Interviewer: The target is a nucleotidyltransferase domain-containing protein from Blautia, possibly just one domain of it.

Target sequence: MSKLMQDLIEEYVEAIKKIYGSHVRQIILYGSYARGDFRPDSDVDIMILVDMSDLELKAYAQQLSYMTYDFNMDNDLDIKPIAKSEEMESLF

Starting nanobody, numbered sequentially along the chain: QVQLVESGGGVVQAGGSLRLSCAASGSIFSNYDMAWYRQAPGNVRRLVAAIGRDGSRTNYEDSVRGRFTISRDNAENTVSLQMNSLKPEDTAIYYCNVGHPGVRVIYIDGSWGQGTQVTVSS

Modelled complex:
Amino acid sequence: MSKLMQDLIEEYVEAIKKIYGSHVRQIILYGSYARGDFRPDSDVDIMILVDMSDLELKAYAQQLSYMTYDFNMDNDLDIKPIAKSEEMESLF
Amino acid sequence: QVQLVESGGGVVQAGGSLRLSCAASGSIFSNYDMAWYRQAPGNVRRLVAAIGRDGSRTNYEDSVRGRFTISRDNAENTVSLQMNSLKPEDTAIYYCNVGHPGVRVIYIDGSWGQGTQVTVSS
Repeated sequence: MSKLMQDLIEEYVEAIKKIYGSHVRQIILYGSYARGDFRPDSDVDIMILVDMSDLELKAYAQQLSYMTYDFNMDNDLDIKPIAKSEEMESLF
Repeated sequence: QVQLVESGGGVVQAGGSLRLSCAASGSIFSNYDMAWYRQAPGNVRRLVAAIGRDGSRTNYEDSVRGRFTISRDNAENTVSLQMNSLKPEDTAIYYCNVGHPGVRVIYIDGSWGQGTQVTVSS
């Protein structure tokens, strides 16, 4: 993964933290970018684990969607975020 | 609360080897996938290697693949990182925490141990 892409992903991580604040527990890159076998048209798959209820999580969905859309358009990316509640038992 | 204690770091010449150990208090961590991370001066903490809870799946950052080996001992509730053919760019503080083989954890909030310093001199 290029330094430019690494810098963009770090910028996106900071944008996630501005949306969810102290609720962010983990941010995970998965799929082809995590394995290193991505192609130019590959999605950037990101999972966001937060310490809030499913109901609370829904309240942030529009903010995440708008931020991600703008970030993708500005940087010519196809980031596909999934936000999930992180509870010890529900995660594993 | 689970406490994570990293050990085994030190000063070694390039080409040398070190074995890091991570001890976790509390039996519930034997049910988690675990990973080693490192943070070089002026840089963010980055994934080095991850191992599944049963030890059957592993994942490595490209720069360490073939040189480092992650392993675990569930009876002793420990995770280890064997580091061979060390290079000056491997100089960092090494930490253990939860991880997921086959993915790359790029941010973790929460408690980290103090870490263990690895310094590779040329």

Designer: All structures and binding effects here are predicted by computer, not measured in a laboratory.

Interviewer: The first mutant is V103D/I106V, in the binder's CDR3 loop. What do those residues touch?

Designer: V103 rests on the target's I28 and Y30. I106 meets target V13, I27 and L29, and forms a backbone hydrogen bond with I27. Predicted affinity is lower, so the starting design remains the incumbent. The mutant has no reliable placement. A charge beside nonpolar residues and a shorter side chain at 106 could each be responsible.

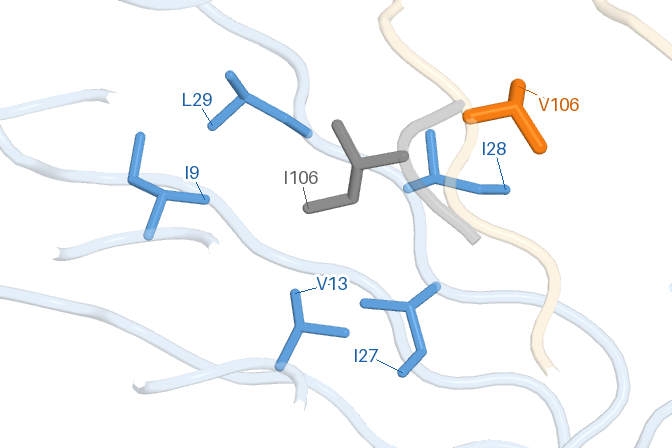
I106V near target I9, V13 and I27 to L29, with the old side chain gray, the new one orange and target residues blue. Each close-up shows one of several predicted models, with close polar atoms joined by dashes; a bond that most other predictions lack is treated as absent in the text.

Interviewer: What about R104N, also in CDR3?

Designer: R104 lies against target L29, and their backbones share a hydrogen bond. The mutant is a poorer predicted binder and is dropped. Its position on the target is uncertain. Asparagine can make the same backbone bond, so the original contacts offer no clear explanation.

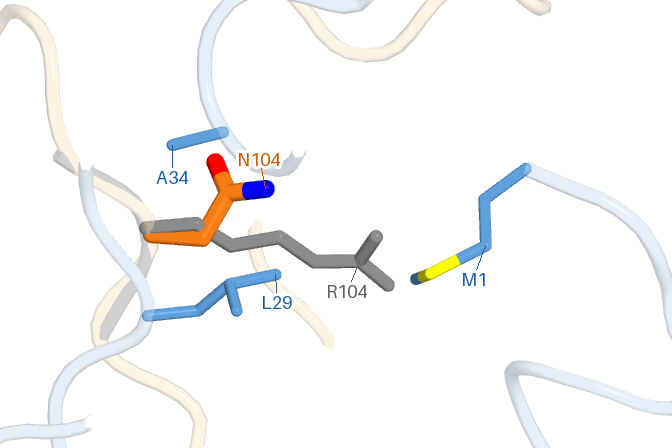
R104N with target M1, L29 and A34.

Interviewer: And I106T on its own?

Designer: That changes the isoleucine sitting among target V13, I27 and L29. The modelled interaction gets weaker, and I106 stays. No dependable complex emerges. Threonine is smaller and carries a hydroxyl, which probably suits these hydrocarbon neighbours poorly.

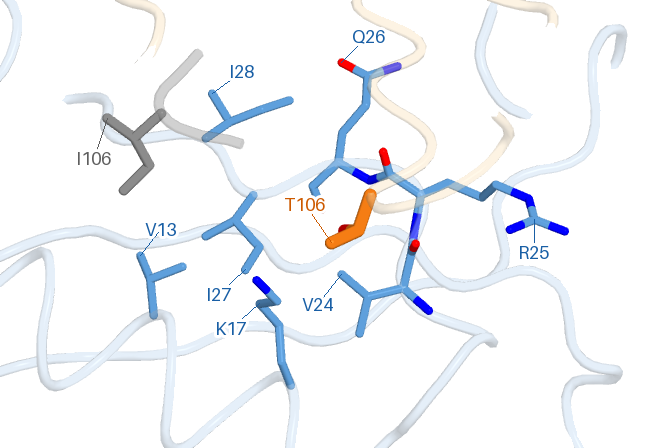
I106T laid onto the earlier design's pose, with target V13, K17 and V24 to I28.

Interviewer: How does I106L/D109Q fare?

Designer: Besides the same isoleucine, it replaces CDR3's D109, which has a salt bridge and a backbone hydrogen bond with target R25. Predicted affinity is higher, and this becomes the incumbent. L106 keeps the earlier contacts and adds target I9 and I28. Q109 gives up the salt bridge but retains the backbone bond, touches V24 and R25, and hydrogen-bonds to the backbone of S22 and V24. Binder H100 loses touch with target F92. Either leucine's shape or glutamine's longer reach could explain the gain.

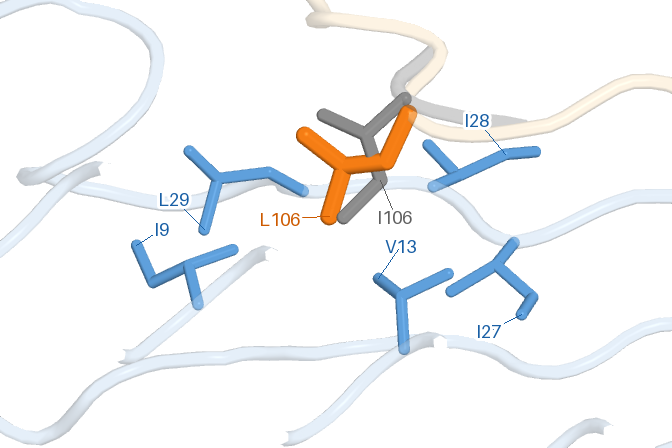
I106L with target I9, V13, I27, I28 and L29.

Interviewer: What happens with L106Q?

Designer: The leucine is surrounded by target I9, V13 and I27 to L29. Replacing it is predicted to be strongly deleterious, so it stays. The mutant cannot be placed with confidence. As with threonine, the likely problem is a polar group with few hydrogen-bond partners in a greasy patch.

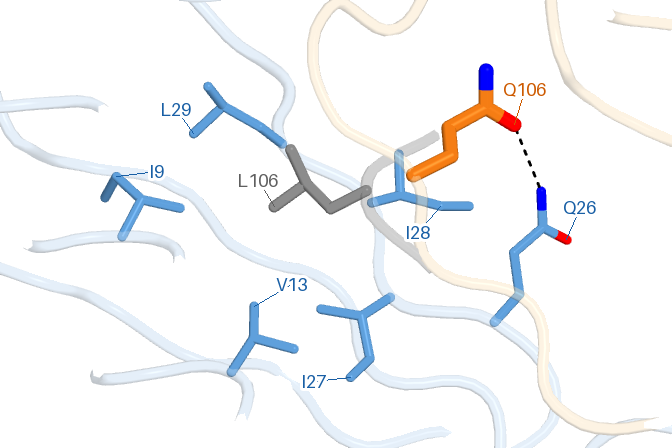
L106Q with target I9, V13 and Q26 to L29.

Interviewer: Then there is Y32V/L106I.

Designer: In the incumbent, CDR1's Y32 touches target E89 and L91 and hydrogen-bonds to the E89 backbone, while L106 occupies that nonpolar patch. The pair is predicted to be neutral and is not adopted. V32 meets target F92 instead, I106 loses I9 and I28, and binder Y107 gains V13. Isoleucine seems acceptable here, although the two mutations might offset each other.

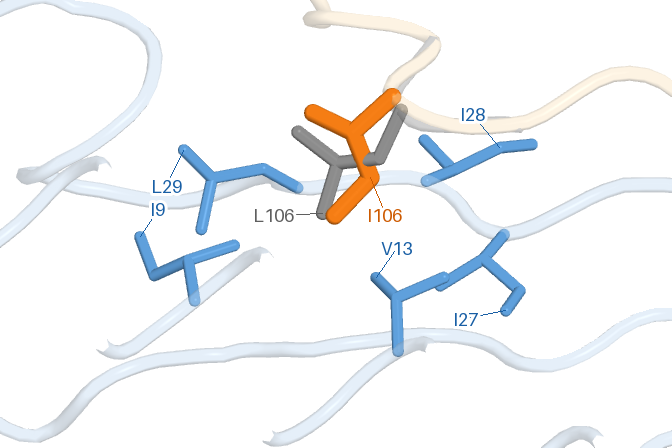
L106I with target I9, V13, I27, I28 and L29.

Interviewer: What does V98K do?

Designer: V98, near the start of CDR3, leans on target L91. The mutant scores above the incumbent and replaces it. K98 only grazes target Q26, so the contacts don't account for the gain. A positive charge might complement this acidic target, but no salt bridge appears.

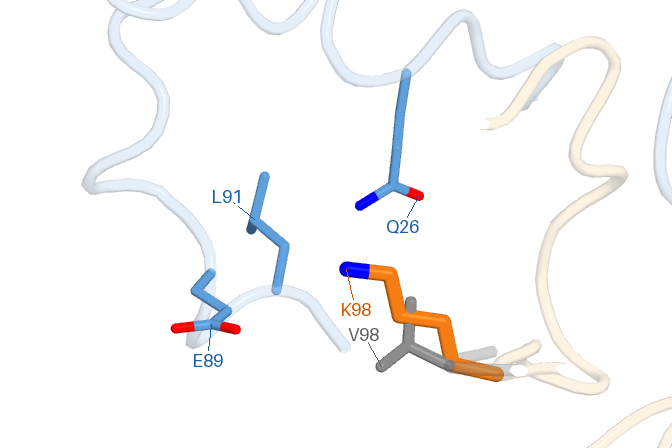
V98K with target Q26, E89 and L91.

Interviewer: And G102H?

Designer: This CDR3 glycine has no lasting contact with the target. Predicted affinity is lower, and glycine is kept. Histidine merely brushes target A34. It may cost the loop a backbone shape that glycine adopts easily, while offering little in return.

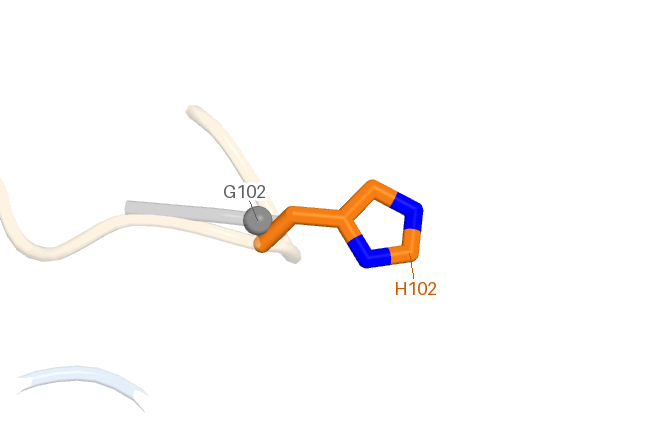
G102H, with no target residue near enough to be drawn.

Interviewer: Where does Y107R lead?

Designer: CDR3's Y107 lies against target K17, V24 and I27, with a backbone hydrogen bond to I27. The modelled interaction gets much weaker, so tyrosine stays. There is no trustworthy bound structure. The ring probably covers nonpolar surface that arginine covers less well, and arginine would also bring positive charge close to K17.

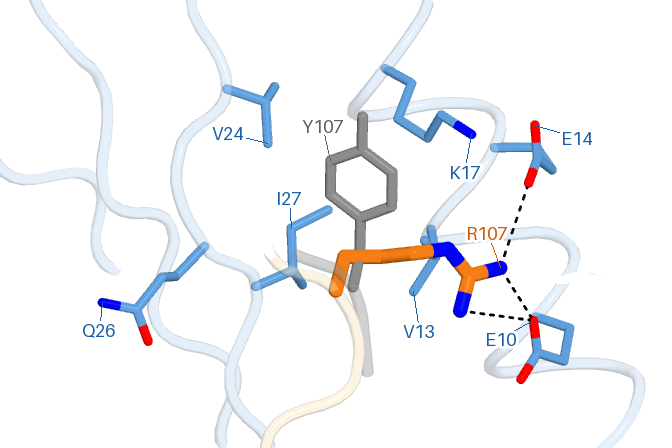
Y107R with target E10, V13, E14, K17, V24, Q26 and I27.

Interviewer: Take V103F/L106W/Q109D.

Designer: V103 contacts target I28 and Y30, and L106 contacts I9, V13, I27 and L29. Q109 hydrogen-bonds with S22, V24 and R25. This is a far poorer predicted binder, and none of it is retained. Its placement is unresolved. Two aromatic rings may crowd the interface, and aspartate cannot donate glutamine's side-chain hydrogen bonds, but these effects are not separated.

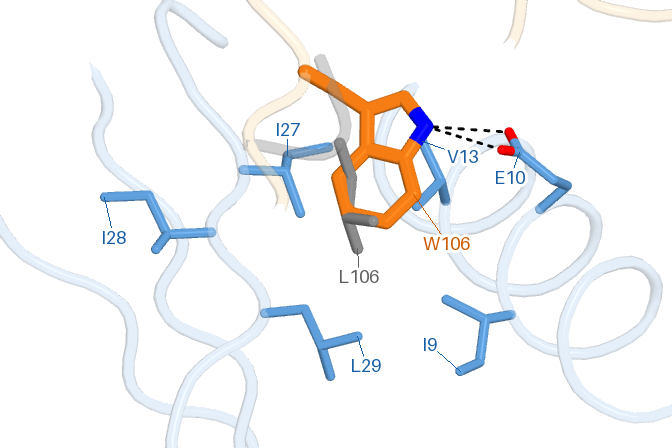
L106W with target I9, E10, V13, I27, I28 and L29.

Interviewer: What about L106V/Y107E/I108V?

Designer: L106 and Y107 both bond to the backbone of target I27 and cover the nonpolar side chains around it. Their CDR3 neighbour I108 just skims target R25 and Q26. The mutant scores far below the incumbent and is discarded. No convincing complex forms in the prediction. Shrinking two hydrophobic residues and trading a ring for a charge plausibly removes too much nonpolar contact.

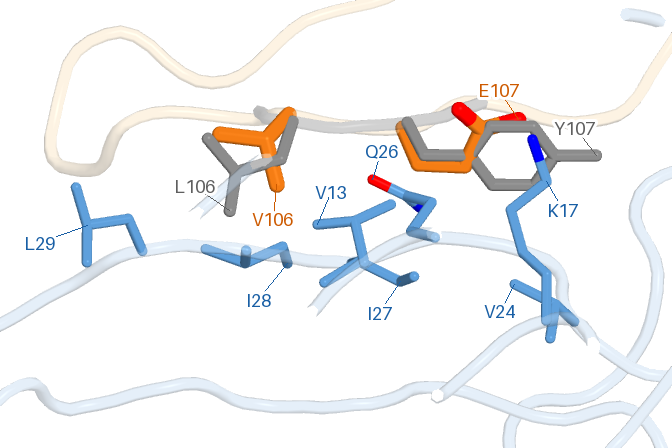
Y107E and L106V with target V13, K17, V24 and Q26 to L29.

Interviewer: How about V105I?

Designer: V105, in CDR3, makes only glancing contact with target Q26, I27 and I28. The mutation is predicted to be beneficial and is carried forward. Isoleucine touches the same residues just as lightly, so the contacts don't show why. Its extra carbon may fill a little space while keeping valine's preference for an extended backbone.

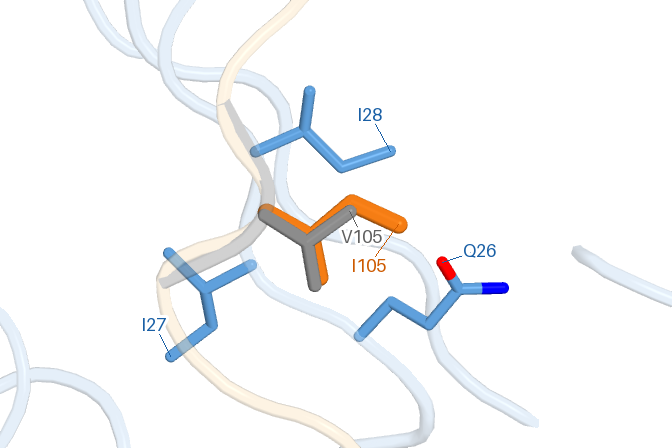
V105I with target Q26, I27 and I28.

Interviewer: What does R104G bring?

Designer: It removes the side chain lying on target L29, beside their backbone hydrogen bond. Predicted affinity is much lower, and R104 remains. Glycine keeps the bond but loses the packing, and the binder shifts. L106 picks up target I46, while binder Y32 and K98 lose target F92, which both touch in the incumbent. Lost packing and a floppier backbone may both contribute.

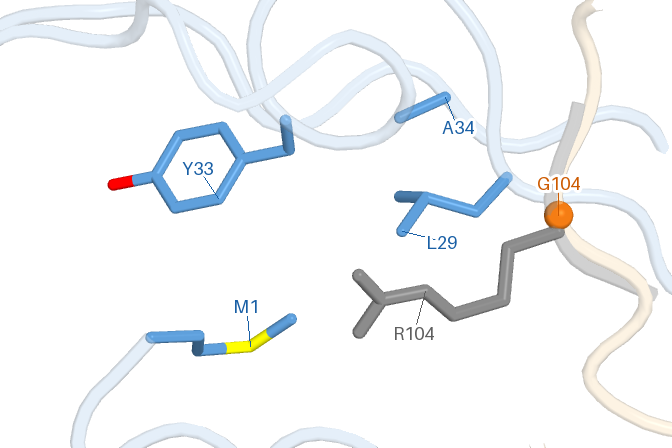
R104G with target M1, L29, Y33 and A34.

Interviewer: And I105H/L106V/Y107T?

Designer: I105 lightly touches target Q26 to I28, L106 sits in the patch around V13, and Y107 meets K17, V24 and I27. The modelled interaction becomes far weaker, leaving the incumbent unchanged. The binding arrangement is uncertain. Three consecutive residues become smaller or more polar, which probably undermines packing, though no single one can be blamed.

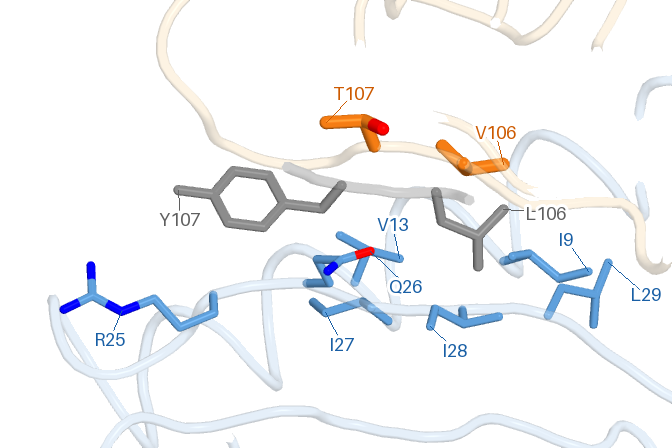
L106V and Y107T laid onto the earlier design's pose, with target I9, V13 and R25 to L29.

Interviewer: How does Y32K/R57E/R104N compare?

Designer: Y32 now rests on target F92, R57 in CDR2 has no persistent target contact, and R104 still touches and bonds to L29. The mutant is a much better predicted binder, and all three mutations enter the incumbent. Neither K32 nor E57 holds a contact with the target. N104 preserves both interactions with L29, and binder I105 settles onto target I28.

Interviewer: Yet R104N was unfavorable earlier.

Designer: Yes, alone and in the starting design. Its effect may depend on the surrounding sequence, or the other two mutations may outweigh it. The contacts don't explain so large a gain, and no mutation can take the credit individually.

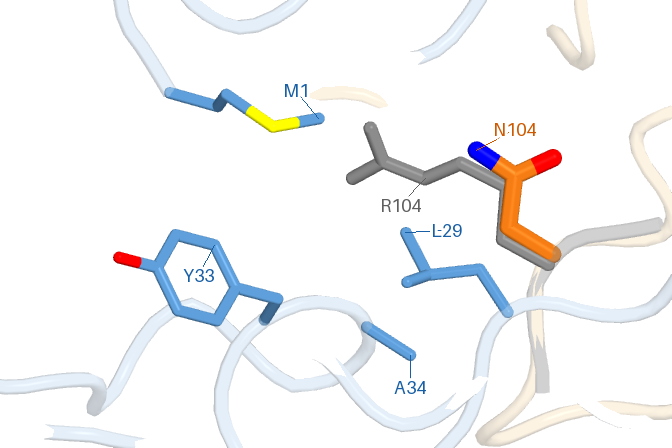
R104N with target M1, L29, Y33 and A34.

Interviewer: What happens with N104P?

Designer: N104 has the backbone hydrogen bond and side-chain contact with target L29. The mutation is predicted to be severely deleterious, so asparagine stays. The mutant finds no reliable position. Proline lacks a backbone NH and restricts the chain's shape, which probably disrupts pairing with the target strand.

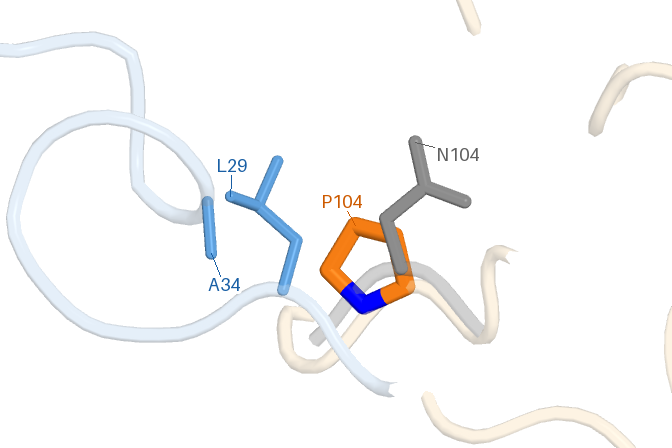
N104P with target L29 and A34.

Interviewer: And N104V?

Designer: It replaces the same asparagine beside target L29. Predicted affinity is lower, and the incumbent holds. Valine keeps both L29 interactions and even adds target A34, so lost contacts are not the explanation. Its branching close to the backbone may fit this spot less comfortably.

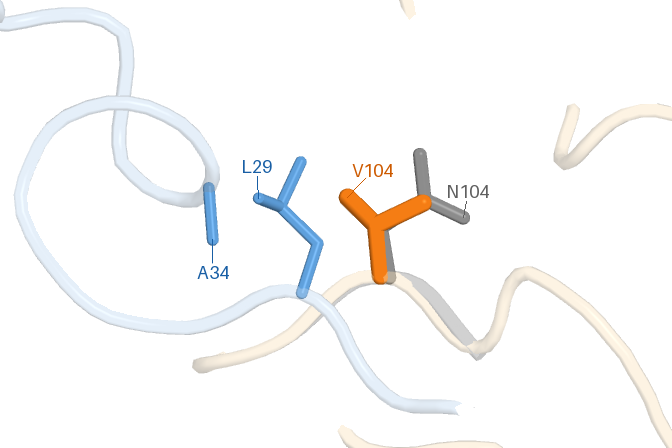
N104V with target L29 and A34.

Interviewer: What about I105V?

Designer: I105 now sits against target I28. The mutant scores below the incumbent, so isoleucine is retained. Valine loses that contact and only brushes Q26 and I27. This agrees with the earlier V105I result and suggests that the extra carbon provides useful packing.

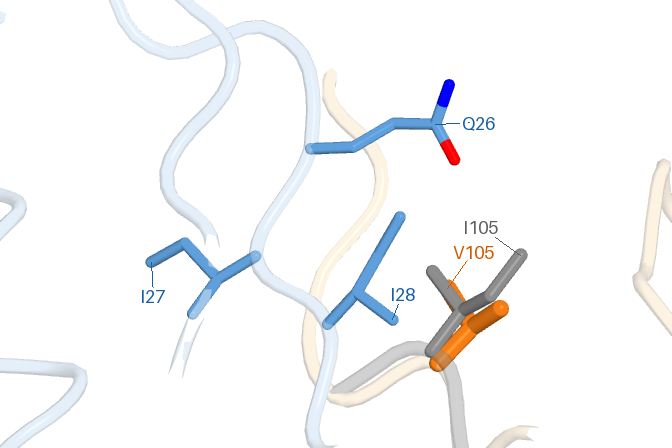
I105V with target Q26, I27 and I28.

Interviewer: Which design is best overall?

Designer: The one carrying Y32K/R57E/V98K/R104N/V105I/I106L/D109Q. Its predicted affinity is much higher than the starting design's, and its interface is modelled with confidence.

Final sequence: QVQLVESGGGVVQAGGSLRLSCAASGSIFSNKDMAWYRQAPGNVRRLVAAIGRDGSETNYEDSVRGRFTISRDNAENTVSLQMNSLKPEDTAIYYCNKGHPGVNILYIQGSWGQGTQVTVSS

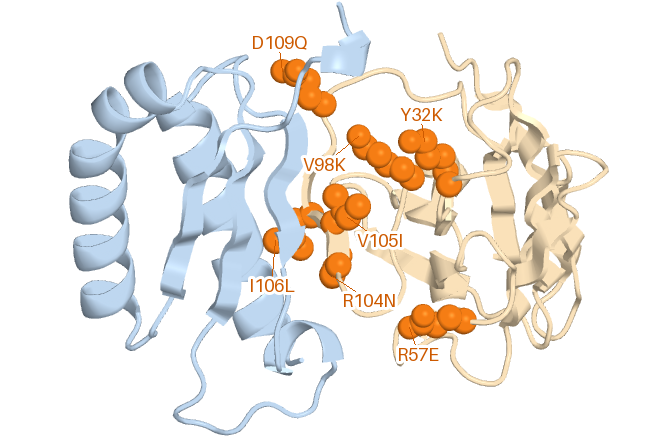
The whole final complex, with the target pale blue, the binder pale orange and side chains that differ from the start as orange spheres.

Interviewer: So what does this target want from a binder?

Designer: The predictions favor a CDR3 that runs alongside the target's R25 to L29 strand. Binder positions 104, 106, 107 and 109 carry the backbone hydrogen bonds, to L29, I27 and R25.

Around that pairing, they favor nonpolar packing. Leucine at 106 reaches target I9, V13, I27 and L29, and isoleucine appears tolerable. Tyrosine at 107 covers K17, V24 and I27. Valine at 103 and isoleucine at 105 meet I28, with isoleucine preferred over valine at 105. Glutamine at 109 reaches the S22 and V24 backbone, though its benefit is never isolated. In the binder's framework, V44 touches target E10 and R46 forms a salt bridge with it despite lying near K3, but neither position is varied.

The predictions also favor lysine over valine at 98 and glycine over histidine at 102. Asparagine at 104 does well in the design that also has K32 and E57. They argue against glycine, proline or valine at 104, polar side chains at 106, arginine at 107, and combined changes that shrink or crowd this hydrophobic stretch.